User: Which surface of the YCII-related domain-containing protein does this nanobody cover?

Target: MFVLELSYTAPLEAVDALLPDHVAWLDGLYEQGVFLASGRKEPREGGVILAVAGDRARIEEITAGDPFVRAGVCAYRVTEFVATKTAPGLERYRETLG

Starting nanobody: EVQLVESGGGLVQPGGSLRLSCAASGRTSNTIYDGWFRQAPGQEREFVALIISKDGKTDYSDSAKGRFTISRDNAKNTVYLQMNSLKPEDTGVYFCAAVVRNKPVELYWGQGTQVTVSS

Predicted starting complex, target first:
Amino acid sequence: MFVLELSYTAPLEAVDALLPDHVAWLDGLYEQGVFLASGRKEPREGGVILAVAGDRARIEEITAGDPFVRAGVCAYRVTEFVATKTAPGLERYRETLG
Amino acid sequence: EVQLVESGGGLVQPGGSLRLSCAASGRTSNTIYDGWFRQAPGQEREFVALIISKDGKTDYSDSAKGRFTISRDNAKNTVYLQMNSLKPEDTGVYFCAAVVRNKPVELYWGQGTQVTVSS
Repeated sequence: MFVLELSYTAPLEAVDALLPDHVAWLDGLYEQGVFLASGRKEPREGGVILAVAGDRARIEEITAGDPFVRAGVCAYRVTEFVATKTAPGLERYRETLG
Repeated sequence: EVQLVESGGGLVQPGGSLRLSCAASGRTSNTIYDGWFRQAPGQEREFVALIISKDGKTDYSDSAKGRFTISRDNAKNTVYLQMNSLKPEDTGVYFCAAVVRNKPVELYWGQGTQVTVSS
């Protein structure tokens, strides 16, 4: 699994102007089953996305396609982890150490 | 497909004024916003001002507030930066930028214009 942390690098006015484009990009990745959950940071300095499909190279390619990245208004930090434990009902996302 | 050309830079004394222009050409009809950025030698490019195409709202860096004004002339497809009360720390290369919704969203830069504030 991957944690995709995005941090805003531009004023919120620029981020807000691109928000519909970013949401459309998110919706596409949810439809493909790549993203499981996402949300805005508190305080409002960026967001976090949980990705459940792909490898590191694919995830980095996906983030480069984010309208926020293409417009220069955010930067991503990608963390990979092995999800050896999950909540009840989410066992299909459980991973094993190799 | 979008070209941006800055003009109006030069040498000015502290407390002086300059007006920068950014002429846009090409496929600009879906512009989301225009902005001005600046870069001093050995530093990263920093935000100065932006103007949102949809509603004309503006935002400024803390260093620009109260001294600089961004504006747009839609008939000339040109964005301006009026710079007043210039200080030596305003010295740098000033770039205009445009973010355009061209599927995908794209960021375009001008070549830059030098502003030097020195006595």

Advisor: It covers a mostly helical patch: target E13, A14, A17, L18 and D21 on one stretch, P67, R70 and A71 on another, and loop residues including P11. All structures and binding effects here come from computation, not measurement. Numbering runs sequentially along each chain. Residues written like P11 are the target's, while "position" always refers to the nanobody.

User: What does D to N at position 59, in CDR2, do?

Advisor: It is expected to enhance affinity, and becomes the current lead. Aspartate sits close to the like-charged E13. Asparagine keeps the packing on P11 and E13 and hydrogen-bonds to E13, probably replacing repulsion with attraction.

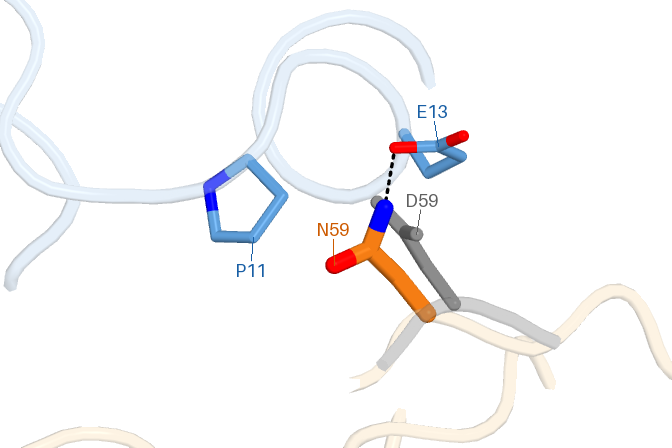
D to N at position 59 near P11 and E13, with the old side chain gray, the new one orange and target residues blue. In every panel, a dashed line is a polar contact in that particular model; the description keeps to bonds found in a majority of the models.

User: And I to Y at position 52, also in CDR2?

Advisor: That is predicted to diminish binding sharply, so the current lead stays. Isoleucine rests against E13 and A17, whereas the tyrosine variant cannot be placed reliably. The ring may be too bulky here.

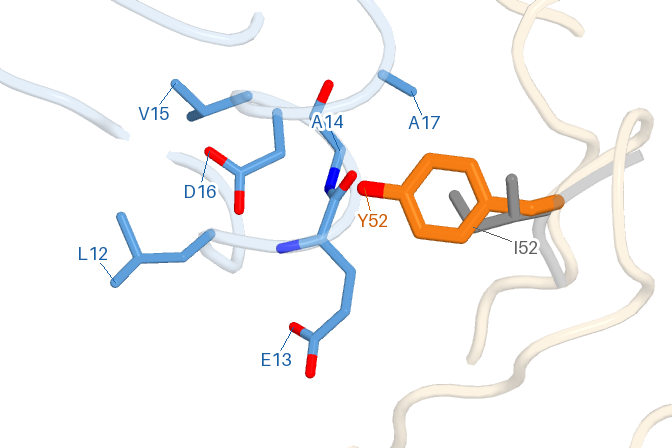
I to Y at position 52, overlaid on the earlier pose beside L12 through A17.

User: What about N to P at position 59?

Advisor: This is a better predicted binder and becomes the current lead. Proline still touches P11 and E13 but gives up the hydrogen bond, so that bond looks dispensable. Position 105 gains contact with A71, while position 52 loses A17. These shifts do not clearly explain the gain, though proline may stiffen the backbone.

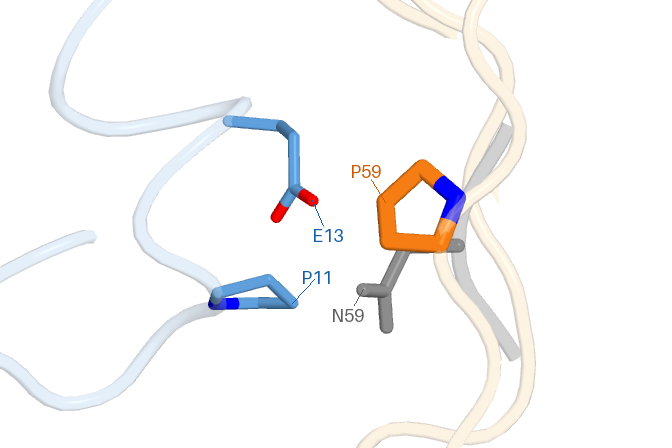
N to P at position 59, with P11 and E13.

User: How does V to D at position 105, in CDR3, fare?

Advisor: It is computed to be highly unfavorable and is dropped. Valine nestles among L18, D21, P67 and A71, its backbone hydrogen-bonded to R70. Aspartate yields no dependable pose, plausibly because it puts a charge in a largely nonpolar site beside acidic D21.

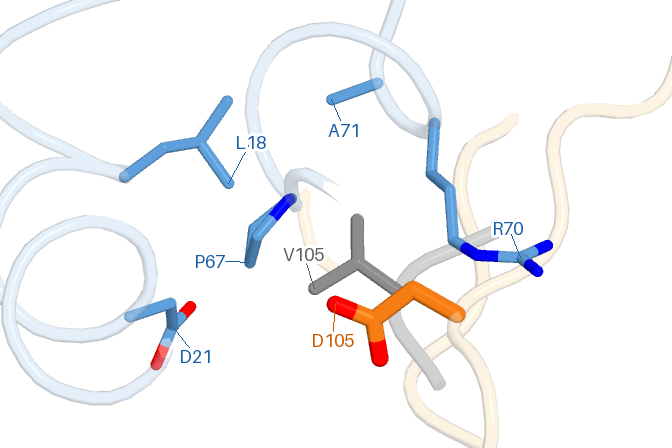
V to D at position 105, among L18, D21, P67, R70 and A71.

User: Suppose the step is L to R at position 107, in CDR3.

Advisor: It is predicted to stabilize the complex and is carried forward. Arginine keeps leucine's contact with A71 and adds a hydrogen bond to that residue's backbone. This may offset losses elsewhere: position 33 lets go of the A71 backbone and V73, and position 105 of A71.

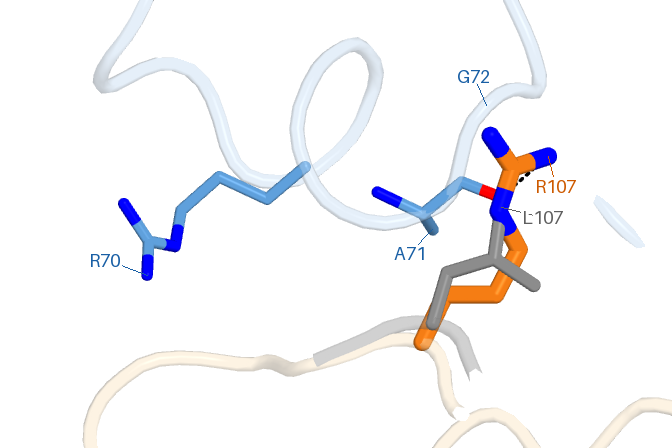
L to R at position 107, beside R70, A71 and G72.

User: What if Y to I at position 33, L to M at position 50, P to R at position 104 and E to D at position 106 come together?

Advisor: The set is expected to enhance affinity and becomes the current lead. Each keeps its partner: position 33 in CDR1 touches A14, position 50 touches P11, position 104 touches R70, now with a like charge, and position 106 salt-bridges R70.

Position 107 trades its hydrogen bond to A71 for a backbone-to-backbone one with R70. Positions 52 and 105 pick up A14 and A71 respectively, and the arginine at position 101 loses packing on D21 but keeps its salt bridge there. No single substitution can be credited.

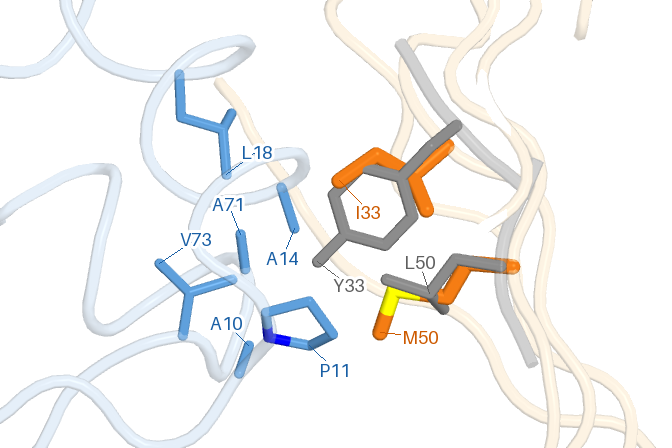
Y to I at position 33 and L to M at position 50, near P11, A14, L18 and A71.

User: How about R to P at position 107?

Advisor: Predicted binding falls steeply, and arginine stays. Proline touches R70, but the backbone hydrogen bond disappears, and positions 105 and 107 both lose A71. Proline has no backbone NH to donate, which likely matters here.

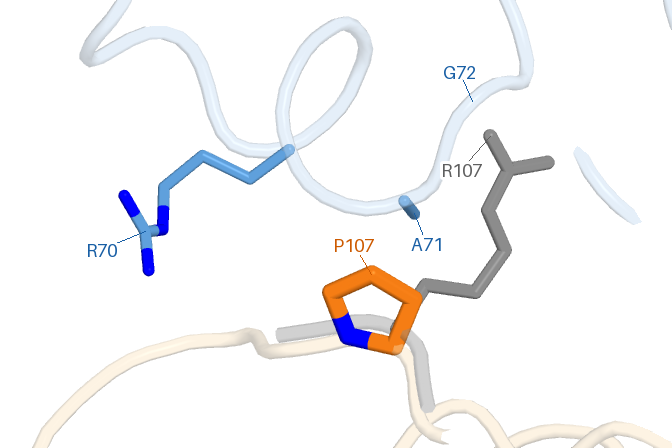
R to P at position 107, with R70, A71 and G72.

User: Take I to L at positions 32 and 33, P to G at position 59 and D to E at position 106.

Advisor: Together they are predicted to destabilize the complex greatly and are not kept. Position 32 goes from resting on A17 and L18 to grazing L18 and D21, and glycine only brushes P11. Position 33 keeps A14 and position 106 its salt bridge, but positions 105 and 107 lose their backbone bonds to R70. New contacts at positions 50 and 52 apparently cannot compensate, and the blame cannot be apportioned.

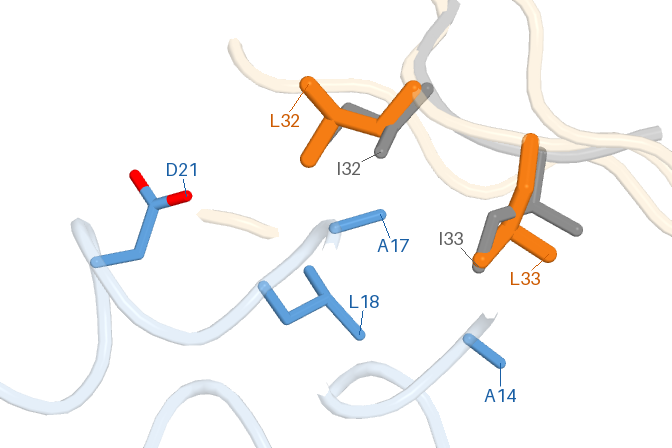
I to L at positions 32 and 33, facing A14, A17, L18 and D21.

User: What does V to I at position 105 do?

Advisor: Predicted affinity is essentially unchanged, so valine stays. Isoleucine keeps the same contacts and adds packing on R70, while position 32 loses A17. The site seems to tolerate a slightly larger branched group without rewarding it.

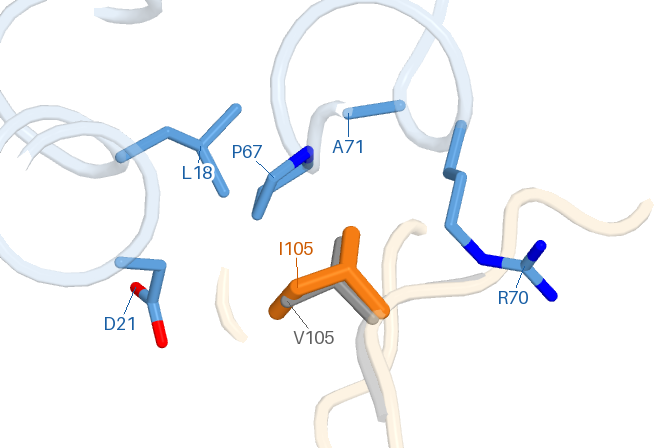
V to I at position 105, with L18, D21, P67, R70 and A71.

User: And D to Y at position 106?

Advisor: It is a much poorer predicted binder and is set aside. Tyrosine cannot reproduce aspartate's salt bridge to R70, and no reliable pose emerges. Lost charge or added bulk could be responsible.

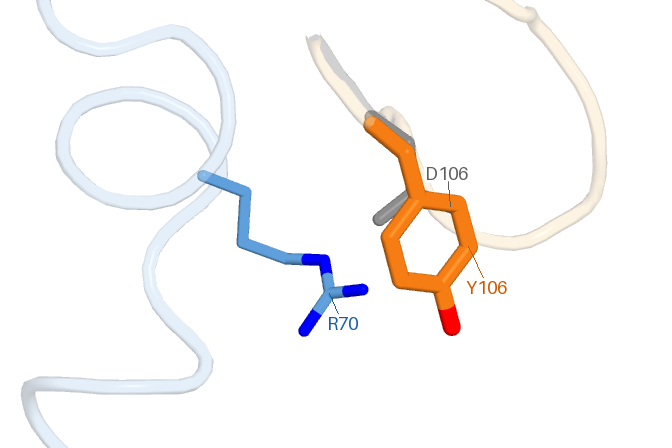
D to Y at position 106, overlaid on the earlier pose near R70.

User: What about D to L at position 106?

Advisor: This too is computed to be strongly unfavorable, and aspartate stays. The pose is again uncertain. Leucine is smaller than tyrosine, so the shared loss of charge pairing with R70 is the likelier cause.

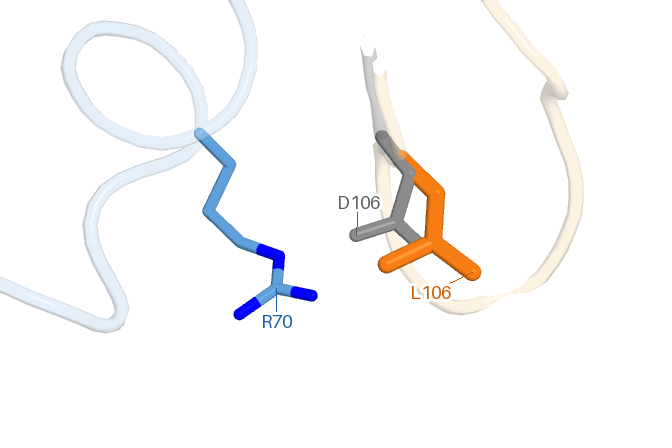
D to L at position 106, superimposed on the earlier pose beside R70.

User: Consider I to V at position 52, P to R at position 59, V to L at position 105 and R to L at position 107.

Advisor: The combination is expected to reduce affinity greatly and is discarded. Position 52 swaps E13 and A14 for A17, position 105 loses A71, and position 107 keeps its contacts. Arginine at position 59 forms a salt bridge with E13, and positions 33 and 50 gain packing, so added contacts evidently do not guarantee a better prediction.

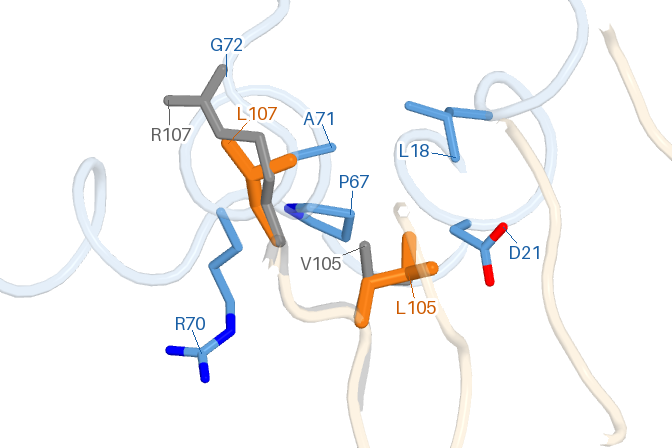
V to L at position 105 and R to L at position 107, near L18, P67, R70 and A71.

User: And R to L at position 107 alone?

Advisor: It is computed to be about neutral, and arginine is retained. Leucine preserves the backbone bond to R70 and the contact with A71, while position 50 gains A14. Arginine's earlier advantage may have depended on its hydrogen bond to A71, which the current lead lacks. The previous step's drop probably involves its other substitutions.

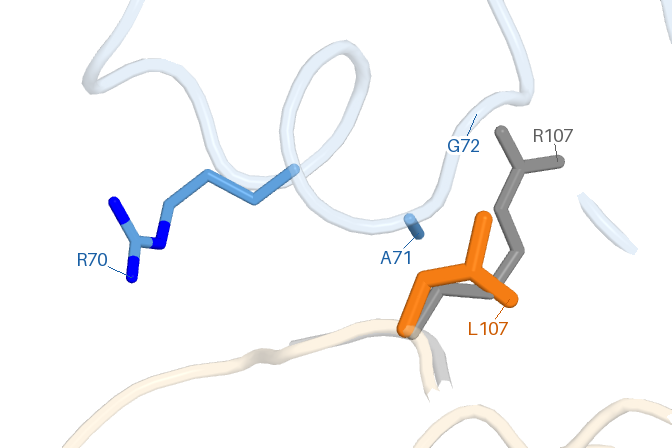
R to L at position 107, next to R70, A71 and G72.

User: How does V to I at position 99, in CDR3, fare?

Advisor: Predicted binding hardly moves, so the current lead stands. Both side chains lie against A71, and the extra carbon finds no new partner.

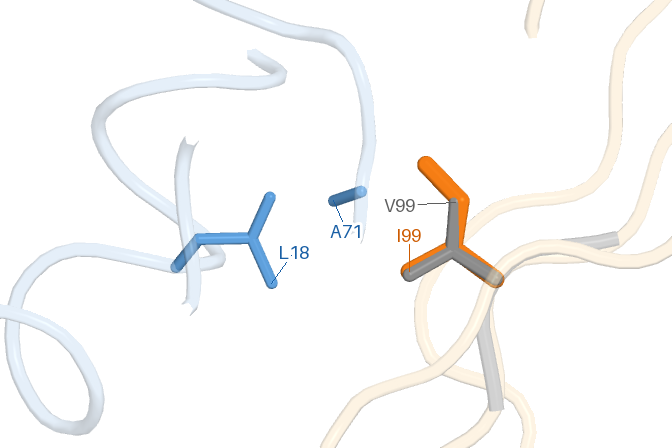
V to I at position 99, with L18 and A71.

User: And R to Q at position 104?

Advisor: No real change in affinity is expected, and it is not adopted. Glutamine still leans on R70 and removes the like-charge pairing, which suggests that repulsion costs little here.

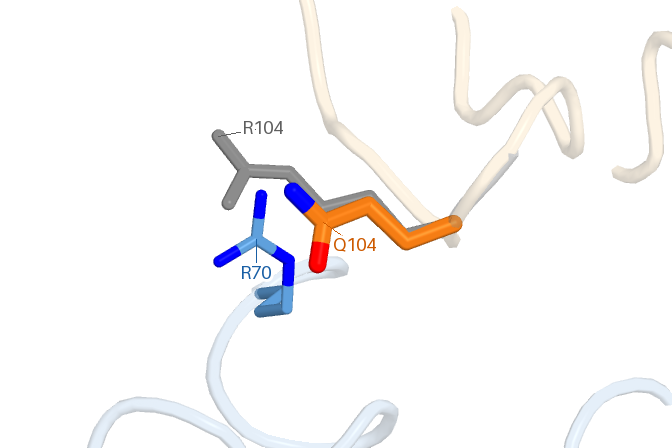
R to Q at position 104, beside R70.

User: What of I to L at positions 32 and 33, I to S at position 52 and D to N at position 106?

Advisor: They are predicted to diminish binding severely and are left behind. Position 32 again only skims L18 and D21, although position 33 extends to A17 and L18. Serine gives up E13 and A14 and scarcely reaches A17, and asparagine reduces the R70 salt bridge to a hydrogen bond. Any of these could contribute.

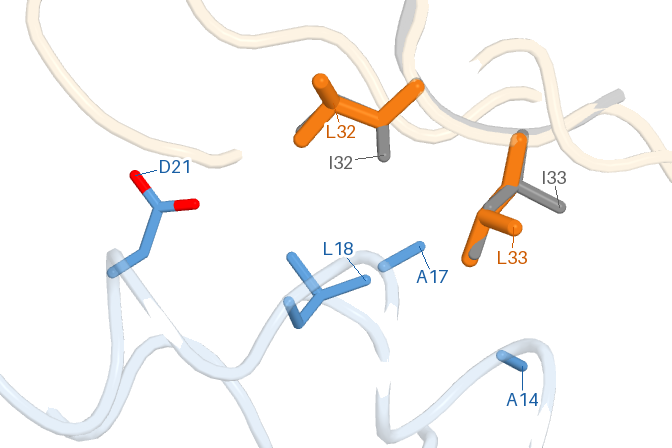
I to L at positions 32 and 33, alongside A14, A17, L18 and D21.

User: What about V to A at position 99, R to P at position 101, V to I at position 105 and D to S at position 106?

Advisor: This is a far poorer predicted binder, with no trustworthy pose, and the current lead holds. It removes the charges that pair with D21 and R70 and shrinks a side chain touching A71. Isoleucine at position 105 is neutral alone, so suspicion falls on the others.

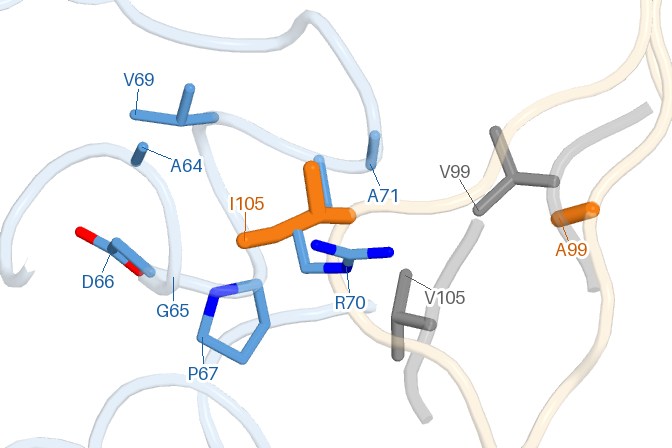
V to A at position 99 and V to I at position 105, overlaid on the earlier pose near P67, R70 and A71.

User: Which design comes out best overall?

Advisor: The one from the sixth step, a far better predicted binder than the start, with a confidently modelled interface. It carries I at position 33, M at 50, P at 59, R at 104, D at 106 and R at 107.

Final nanobody: EVQLVESGGGLVQPGGSLRLSCAASGRTSNTIIDGWFRQAPGQEREFVAMIISKDGKTPYSDSAKGRFTISRDNAKNTVYLQMNSLKPEDTGVYFCAAVVRNKRVDRYWGQGTQVTVSS

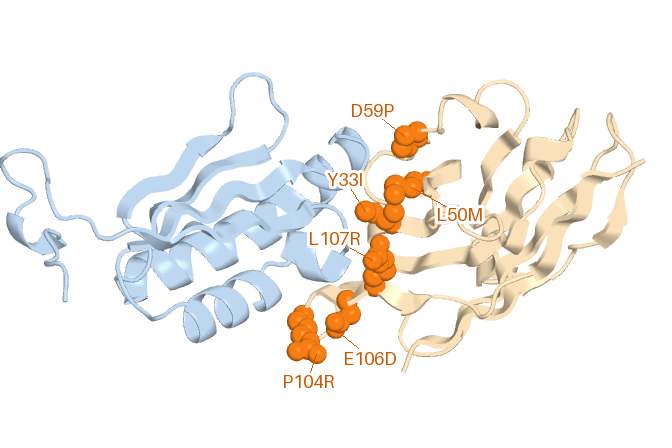
The whole final complex, target pale blue and binder pale orange, with side chains that differ from the start as orange spheres.

User: So what does this target want from a binder?

Advisor: The predictions favor compact nonpolar packing flanked by salt bridges. In CDR3, they favor valine or isoleucine at position 105 against L18, P67 and A71, an acid at position 106 for R70, and arginine or leucine at position 107, whose backbone bonds to R70. Position 101's arginine pairs with D21, though it is never changed alone. Positions 99 and 104 tolerate the substitutions tried singly.

Along P11 to L18, the best model uses isoleucines at positions 32, 33 and 52, framework phenylalanine at position 47, methionine at position 50 and uncharged proline at position 59. The predictions argue against aspartate at positions 59 or 105, tyrosine at position 52, losing the acid at position 106, and proline at position 107.